Q: What surface of the target is the binder meant to cover?

A: A patch of helices, strands and loops on the sn-glycerol-3-phosphate transport ATP-binding protein, where nonpolar side chains lie among charged ones. All structures and changes in binding here are computed, not measured.

Q: The target's sequence is MQLRLEGVAQQAGSQAYLYPMTLAPVPGAVTILLGATQAGKTSLMRVMAGLDRPSAGRVLVDGDDVTGMPVRERNVSMVYQQFINYPSLRVFDNIASPLRLRRKAAAGEIAARVRELAARLHIDHLLERYPAELSGGQQQRVALARALAKEAPLMLLDEPLVNLDYKLREELREELTQLFAHGDATVIYATTEPGEALLLGGHTAVLDAGELLQYGPTPQVFHYPDSLRVARAFNDPPMNLVEGRLAGGKVALPGAIEVPVSGVAAQDGPVTLGVRASALRLAGETGAVAVPGRVALAELSGSDTFVHADTAVGNLVAQFAGVLDLQLGAPVTLHLLPEQLYLFDADGRRIHAPRRPGGLAPEAPGGAATPAAAAGG

The starting binder, a 71-residue minibinder, is MRRRRFESKEELAAYILRELSRMMEAAPDDEDQADQLIFDFEEFIELAAAAEDPEELQRYAEEFERFLERR

Backbone model:
């Protein structure tokens, strides 16, 4: 199913919930809607589903204008943050319900599909129970299983794993990745978590304050953010952003620190320098720029140590493999690698990004546009 | 008041689900009818889940009650 939004906007009274955008998710693929709680993800999904008529623009399905078509005629499957199950039906029958009506399948085929989905979502031991006997996270997984069982050509998932503990979320993300890779549905997956965007693969649409900022293959959006706002959307850990001035092939930073930059086709002036936490080094390398500081916080997360250092350029966060024995207040020198830096102009538009092996060219900075051609899709 | 008022999506969903259960109990041994009732009610369950403010809740409740009157 090919979904296309053309010039879609949404306004209620004097308040805009969505500014005009054009978006065509790659058919049969997963598109992540990434943004904060008030970024417009739910408003956009409601328009996609036909729950709301847009204030401007139109919604197309396979070239047909479906703007204003009722939800039940849109053939969509939806999972909202606030899930609802059928309390008078056992879990088995909740999941089976869309299969019984849409298919002339034998009862054995339906039961096999229900058990498969339940096993993938770790609820197969609950099939004989009623929803009232389940935890909130278990009920959420029943609703998700029912939505998957519907096999609609468009699936809309609004933070479907948000009520689950961390370990279970990671396990289910892997199961969903496999399910979506082998399915034919166009999947729209809304999340505030950058980790879900990076893990689920496919394509990412970044939303902020009702604006579509960038859409493309997830690695491209992550590695080549069009703007500061897009770079900030990937906040695990956040990119370090430092205000400076570009002049004469160098970026001047606070504390009399200068960073040479090459291959930047931009006018001199105010810039924001970006560096990922994983690109900072403790050891000096040829061409590295030293930034002296003091340890403000060192925290272990997974197998990595995250060091927050107070420096002349501001607080920097660095990520290092393994456990480091760093004392609070101790001197630390972080090293900037010029080839690993991002630059953004005074308007927050990307003017430089690190080169990556494999030839992926950065897209030109700009607003929302028709999706770039998907790799192999 | 004859029209029901709902203060949350959970209240509206509970009302819709109680009406579904009542109608399913009226035809207990007809699986095709039970499946058709679930299909007919699904739109209203999804609307209830999607509601974001009191005016939306009331609008969806009214749509549901008109649907009940026409059955």
């Amino acid at each position: 199913m090919q979904l296309r939004l053309e010039g879609v906007a949404q306004q209620a009274g004097s308040q805009a919930y969505l500014y005009p955008m054009t978006l065509a998710p790659v058919p049969g693929a997963v598109t992540i809607l990434l943004g904060a709680t008030q970024a417009g993800k739910t408003s956009l999904m409601r328009v996609m589903a036909g729950l709301d008529r847009p204030s401007a623009g139109r919604v197309l399905v396979d070239g047909d204008d479906v703007t204003g078509m009722p939800v039940r005629e849109r053939n969509v499957s939806m999972v909202y943050q606030q899930f609802i199950n059928y309390p008078s039906l056992r879990v088995f029958d909740n999941i089976a319900s869309p299969l019984r009506l849409r298919r002339k399948a034998a009862a054995g085929e339906i039961a096999a599909r229900v058990r498969e989905l339940a096993a993938r979502l770790h609820i197969d031991h609950l099939l004989e129970r009623y929803p009232a006997e389940l935890s909130g996270g278990q009920q959420q997984r029943v609703a998700l299983a029912r939505a998957l069982a519907k096999e609609a050509p468009l699936m809309l998932l609004d933070e479907p794993l948000v009520n689950l503990d961390y370990k279970l979320r990671e396990e289910l993300r892997e199961e969903l990745t496999q399910l979506f890779a082998h399915g034919d549905a166009t999947v729209i997956y809304a999340t505030t978590e950058p980790g879900e965007a990076l893990l689920l693969g496919g394509h990412t649409a970044v939303l902020d304050a009702g604006e579509l900022l960038q859409y493309g293959p997830t690695p491209q959006v992550f590695h080549y953010p069009d703007s500061l706002r897009v770079a900030r959307a990937f906040n695990d850990p956040p990119m370090n952003l430092v205000e400076g001035r570009l002049a004469g092939g160098k970026v001047a930073l606070p504390g009399a620190i200068e960073v040479p930059v090459s291959g930047v086709a931009a006018q001199d002036g105010p810039v924001t320098l970006g560096v990922r936490a994983s690109a900072l080094r403790l050891a000096g390398e040829t061409g590295a720029v030293a930034v002296p500081g003091r340890v403000a916080l060192a925290e272990l997360s997974g197998s990595d140590t995250f060091v927050h250092a107070d420096t002349a350029v501001g607080n920097l966060v660095a990520q290092f493999a393994g456990v480091l024995d760093l004392q609070l207040g101790a001197p630390v020198t972080l090293h900037l690698l010029p080839e690993q830096l991002y630059l953004f102009d005074a308007d927050g538009r990307r003017i430089h990004a690190p080169r990556r092996p494999g030839g992926l060219a950065p897209e030109a900075p700009g607003g929302a546009a028709t999706p770039a051609a998907a790799a192999g899709g | 008041m004859r029209r029901r008022r709902f203060e949350s999506k959970e209240e509206l969903a509970a009302y819709i689900l109680r009406e579904l259960s009542r109608m399913m109990e009226a035809a207990p041994d007809d699986e095709d009818q039970a499946d058709q009732l679930i299909f007919d009610f699904e739109e209203f369950i999804e609307l209830a889940a999607a509601a974001e403010d009191p005016e939306e809740l009331q609008r969806y409740a009214e749509e549901f009650e008109r649907f009940l009157e026409r059955r």

Each design is compared with the parent, the best binder so far. The starting binder has no reliable placement on the target, so its contacts are unknown. Should we avoid combining L to A at position 17, D to N at 35, F to M at 39 and E to R at 46?

A: Yes, predicted binding drops. The placement stays uncertain, and no single substitution can be blamed.

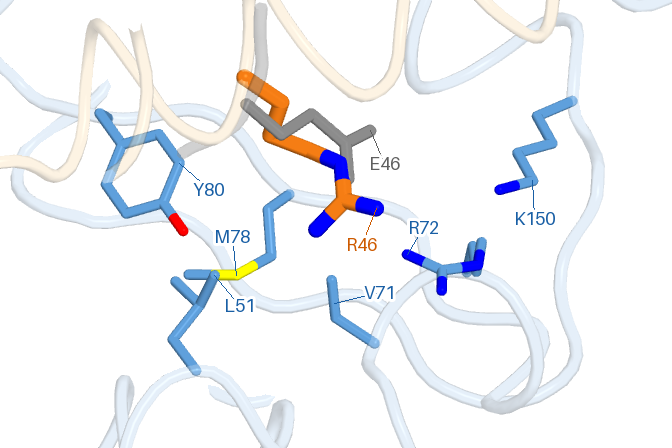
E to R at position 46 with target L51, V71, R72, M78, Y80 and K150; in close-ups the old side chain is gray, the new one orange and the target blue. Dashes in these pictures mark polar contacts in a single prediction; the text counts only contacts that most of the models share.

Q: If we introduce L to R at position 47, in helix 2 and also without known contacts, should the binder improve?

A: No, expect no meaningful change. The model still cannot place it, and the parent stays.

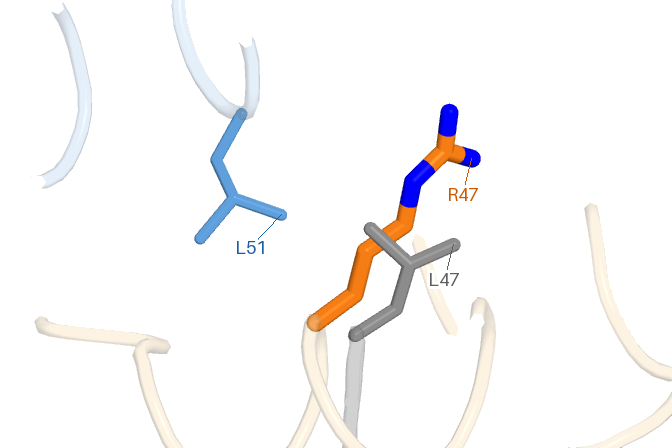
L to R at position 47 with target L51.

Q: Is D to L at position 35 alone, in the same unplaced helix, likely to gain or lose affinity?

A: It is predicted to lose affinity and is dropped. Without a dependable pose, contacts cannot say why.

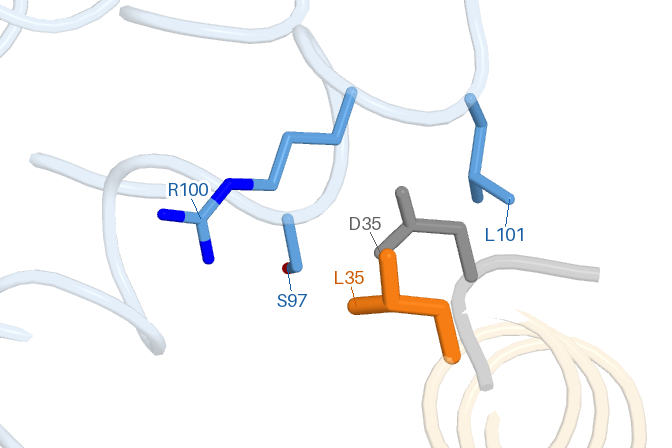
D to L at position 35 with target S97, R100 and L101.

Q: Binder E31, in helix 2, has no known partners either. With E to M at position 31, does the binder hold on as well as the parent?

A: Yes, and far better in the prediction, so this becomes the parent. A clear pose appears, with M31 against target L89, D93 and R100. Methionine probably covers the leucine while removing a negative charge beside D93.

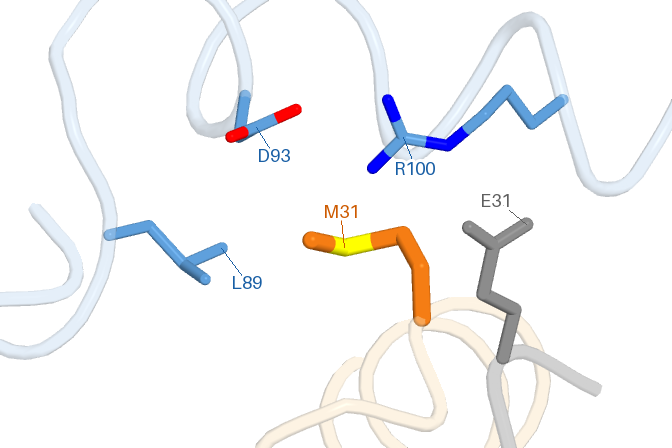
E to M at position 31 with target L89, D93 and R100.

Q: Binder E52, in a loop, grazes target T42 and R46. What happens with E to L at position 52?

A: Predicted binding gets much weaker, and the pose becomes uncertain again. Leucine may suit this polar spot poorly, though such light contacts hardly explain so large a loss.

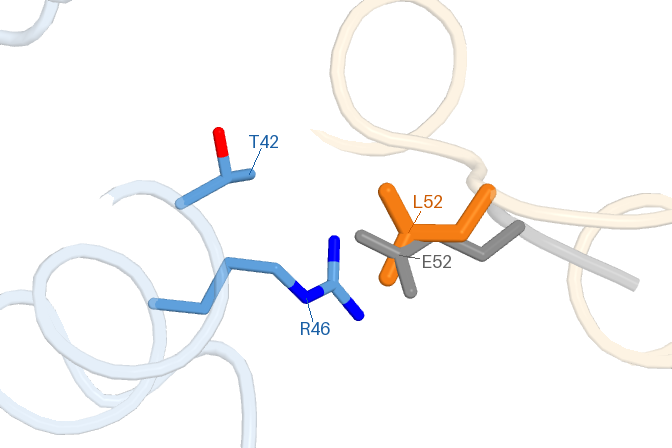
E to L at position 52 with target T42 and R46.

Q: Binder A50, in helix 2, rests on target Y80 and hydrogen-bonds through its backbone to target R46. Does A to S at position 50 weaken or strengthen the grip?

A: It strengthens the predicted grip greatly and is carried forward. Serine keeps both contacts, packs against the arginine and adds a hydrogen bond to it, the likely source of the gain. Helix 2 also picks up contacts with target L51 and V71, while losing others, including a salt bridge from binder E43 to target R72.

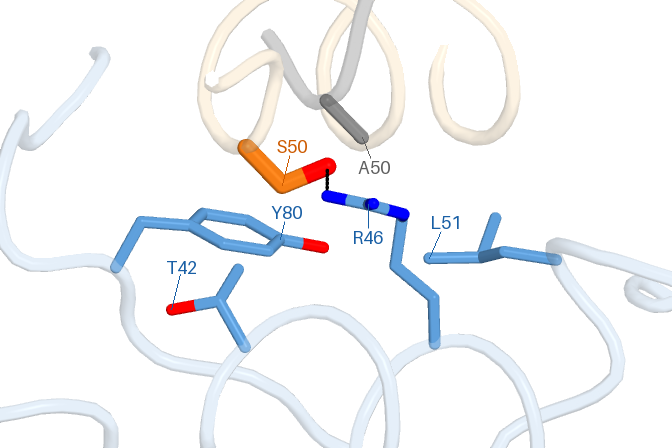
A to S at position 50 with target T42, R46, L51 and Y80.

Q: Binder K9 touches target Q82, M24 touches L89, I38 touches Y86, and E56 meets Y17 and forms a salt bridge with R46. Should we avoid combining K to L at position 9, M to I at 24, I to G at 38 and E to V at 56?

A: Yes, modelled binding drops. Binder L9 and V56 make no lasting contact, G38 trades packing for a backbone hydrogen bond to target Y86, and I24 touches target S88 and L89. The lost salt bridge and packing may outweigh the gains, but the effects cannot be separated.

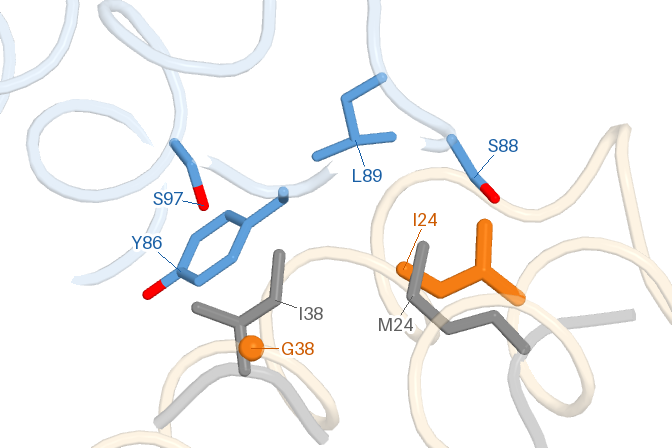
M to I at position 24 and I to G at 38 with target Y86, S88, L89 and S97.

Q: Binder E52 now lies against target T42 and hydrogen-bonds to S43. If we introduce E to L at position 52 in this parent, should it improve?

A: No, expect a steep decline. Leucine leans on target R46 instead, and binder Y60 loses a hydrogen bond to target D52, which binder E56 now approaches with a like charge. The loop seems to need a polar side chain here.

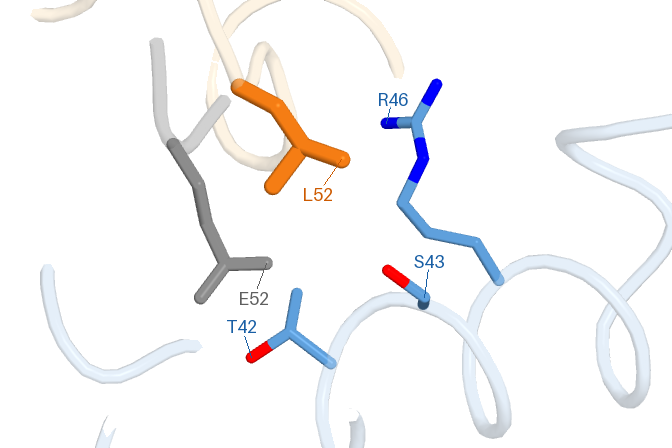
E to L at position 52 with target T42, S43 and R46.

Q: Binder M24, in helix 1, sits against target L89. Is M to H at position 24 likely to gain or lose affinity?

A: Likely neither; predicted affinity holds and the parent stays. Histidine hydrogen-bonds to target S88 while binder S21 stops doing so, plausibly an even trade.

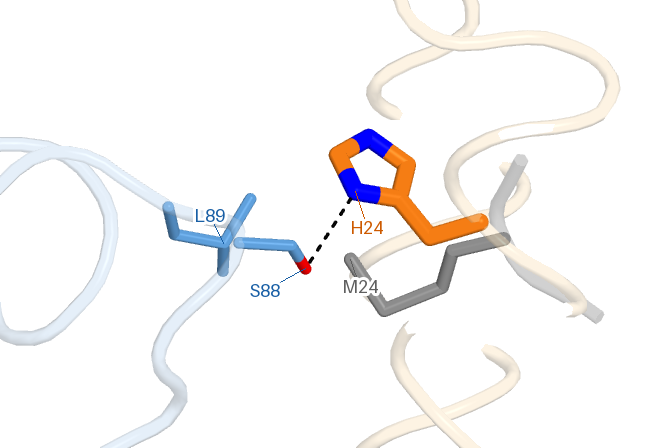
M to H at position 24 with target S88 and L89.

Q: Binder S21 hydrogen-bonds to target S88 and D53 to target Y17, E46 touches target L51 and Y80, and F41 has no regular partner. With S to T at position 21, F to H at 41, E to W at 46 and D to N at 53, does the binder hold on as well?

A: Yes, and better by prediction, making this the parent. Binder W46 spreads across target L51, V71, V76, S77, M78 and Y80. Binder T21 and N53 lose those hydrogen bonds and only brush the target, and H41 stays clear. A large ring filling a mostly nonpolar patch is the plausible cause, but no design isolates it.

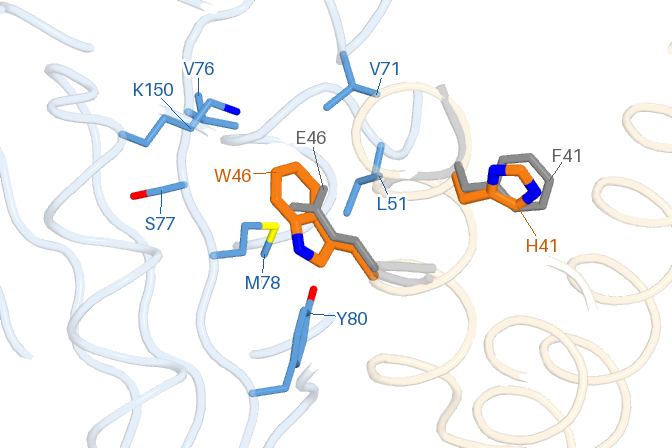
E to W at position 46 and F to H at 41 with target L51, V71, V76, S77, M78, Y80 and K150.

Q: Binder E10, I38, I45 and E52 touch target Q82, Y86, I84 and T42, respectively. What happens with E to Q at position 10, I to V at 38, I to L at 45 and E to Q at 52?

A: Predicted binding is roughly unchanged, and none is kept. Each retains its partner, while binder L45 adds target Y86 and Q52 hydrogen-bonds to target S43. Polarity may matter more than charge at 52.

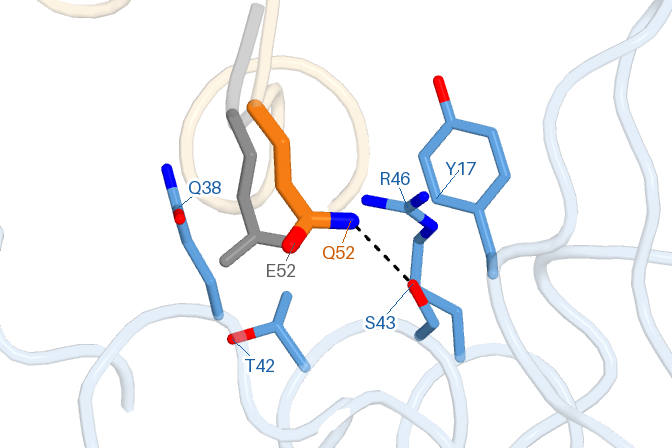
E to Q at position 52 with target Y17, Q38, T42, S43 and R46.

Q: Binder L47 now rests on target L51. Does L to R at position 47 weaken or strengthen the grip?

A: Neither, the modelled grip is essentially unchanged and the parent stays. Arginine still lies on L51 and hydrogen-bonds to its backbone, so its long stem probably stands in for leucine.

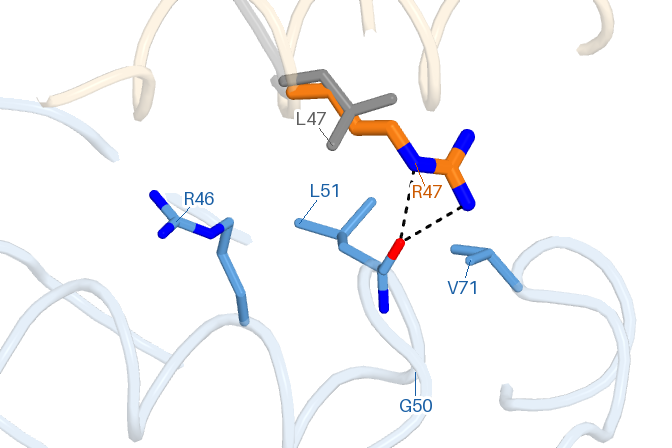
L to R at position 47 with target R46, G50, L51 and V71.

Q: Binder D35 hydrogen-bonds to target S97 and forms a salt bridge with R100. Should D to K at position 35 be avoided?

A: Yes, predicted binding drops sharply. Lysine loses both bonds and only skims target L101, and binder M31 leaves target L89 and D93. Repulsion from R100 is likely, and the earlier decline with leucine also suggests that the acid itself matters.

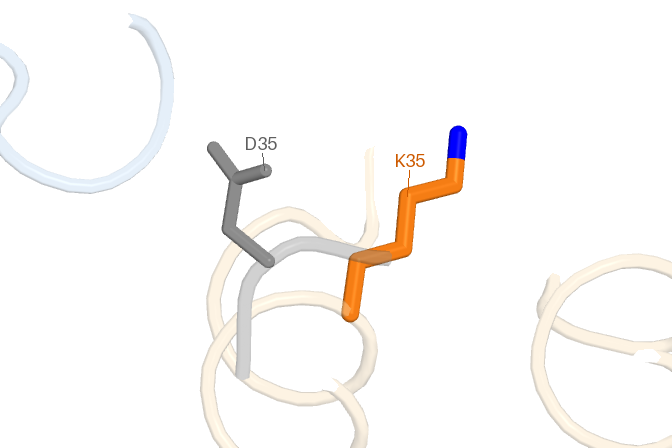
D to K at position 35, with the old binder overlaid on the new pose and no target residue near enough to draw.

Q: Binder L20, in helix 1, contacts target Y86. If we introduce L to V at position 20, should the binder improve?

A: No, expect no meaningful change, so leucine stays. Valine still meets the ring, and binder M24 and I45 now touch it too, perhaps making up for the smaller size.

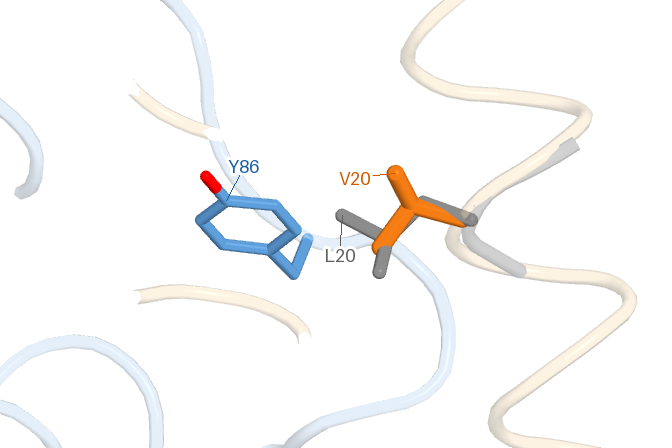
L to V at position 20 with target Y86.

Q: Binder A49, in helix 2, touches target Y80. Is A to V at position 49 likely to gain or lose affinity?

A: Likely neither; computed affinity holds and alanine stays. Valine also reaches target Q82 and I84, so there seems to be room, but extra contact brings no evident benefit.

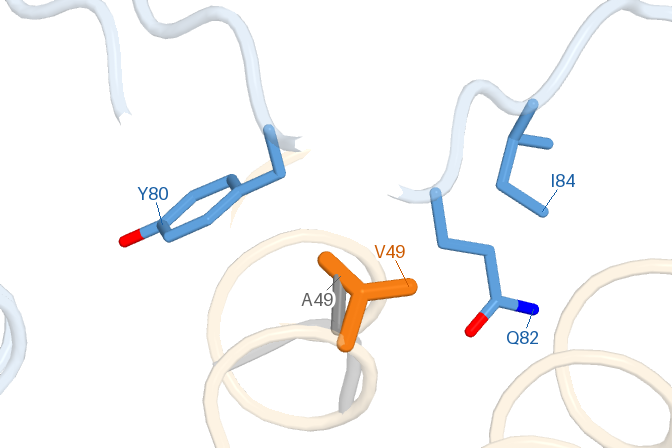
A to V at position 49 with target Y80, Q82 and I84.

Q: Binder L20 still lies against target Y86. With L to E at position 20, does the binder hold on as well?

A: No, it is predicted to hold on less well. Glutamate still touches Y86, but binder M24 loses target L89. Since valine is tolerated, the cost probably comes from putting a charge against the ring.

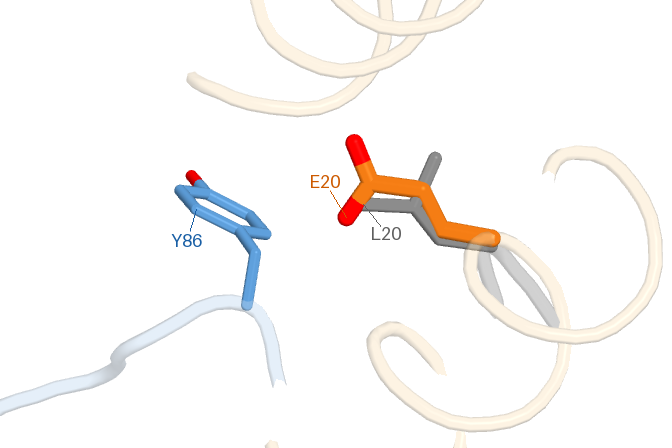
L to E at position 20 with target Y86.

Q: Which design is best overall?

A: The tenth, predicted to bind far better than the start, with a confidently modelled interface. It carries S to T at position 21, E to M at 31, F to H at 41, E to W at 46, A to S at 50 and D to N at 53.

Its sequence is MRRRRFESKEELAAYILRELTRMMEAAPDDMDQADQLIFDHEEFIWLAASAENPEELQRYAEEFERFLERR

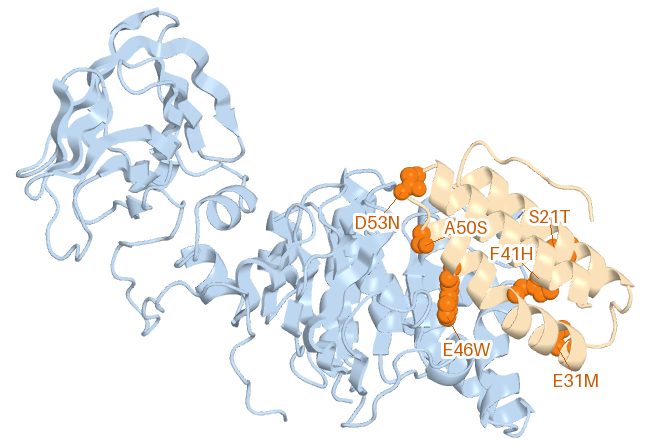
The final complex, target pale blue and binder pale orange, with side chains that differ from the start as orange spheres.

Q: What does this target want from a binder?

A: The predictions favor an interface carried mainly by helix 2: methionine at 31 against target L89, aspartate at 35 for target S97 and R100, and serine at 50 for target R46. With less certainty, they favor tryptophan at 46 over the patch from target L51 to Y80. Position 20 suits a nonpolar side chain against target Y86, and 52 a polar one near target T42 and S43. Binder D40, E42 and E56 form modelled salt bridges with target R72, K150 and R46, though none is tested alone. Positions 24, 47 and 49 tolerate the single substitutions tried. The predictions argue against lysine or leucine at 35, leucine at 52, and glutamate at 20 or 31.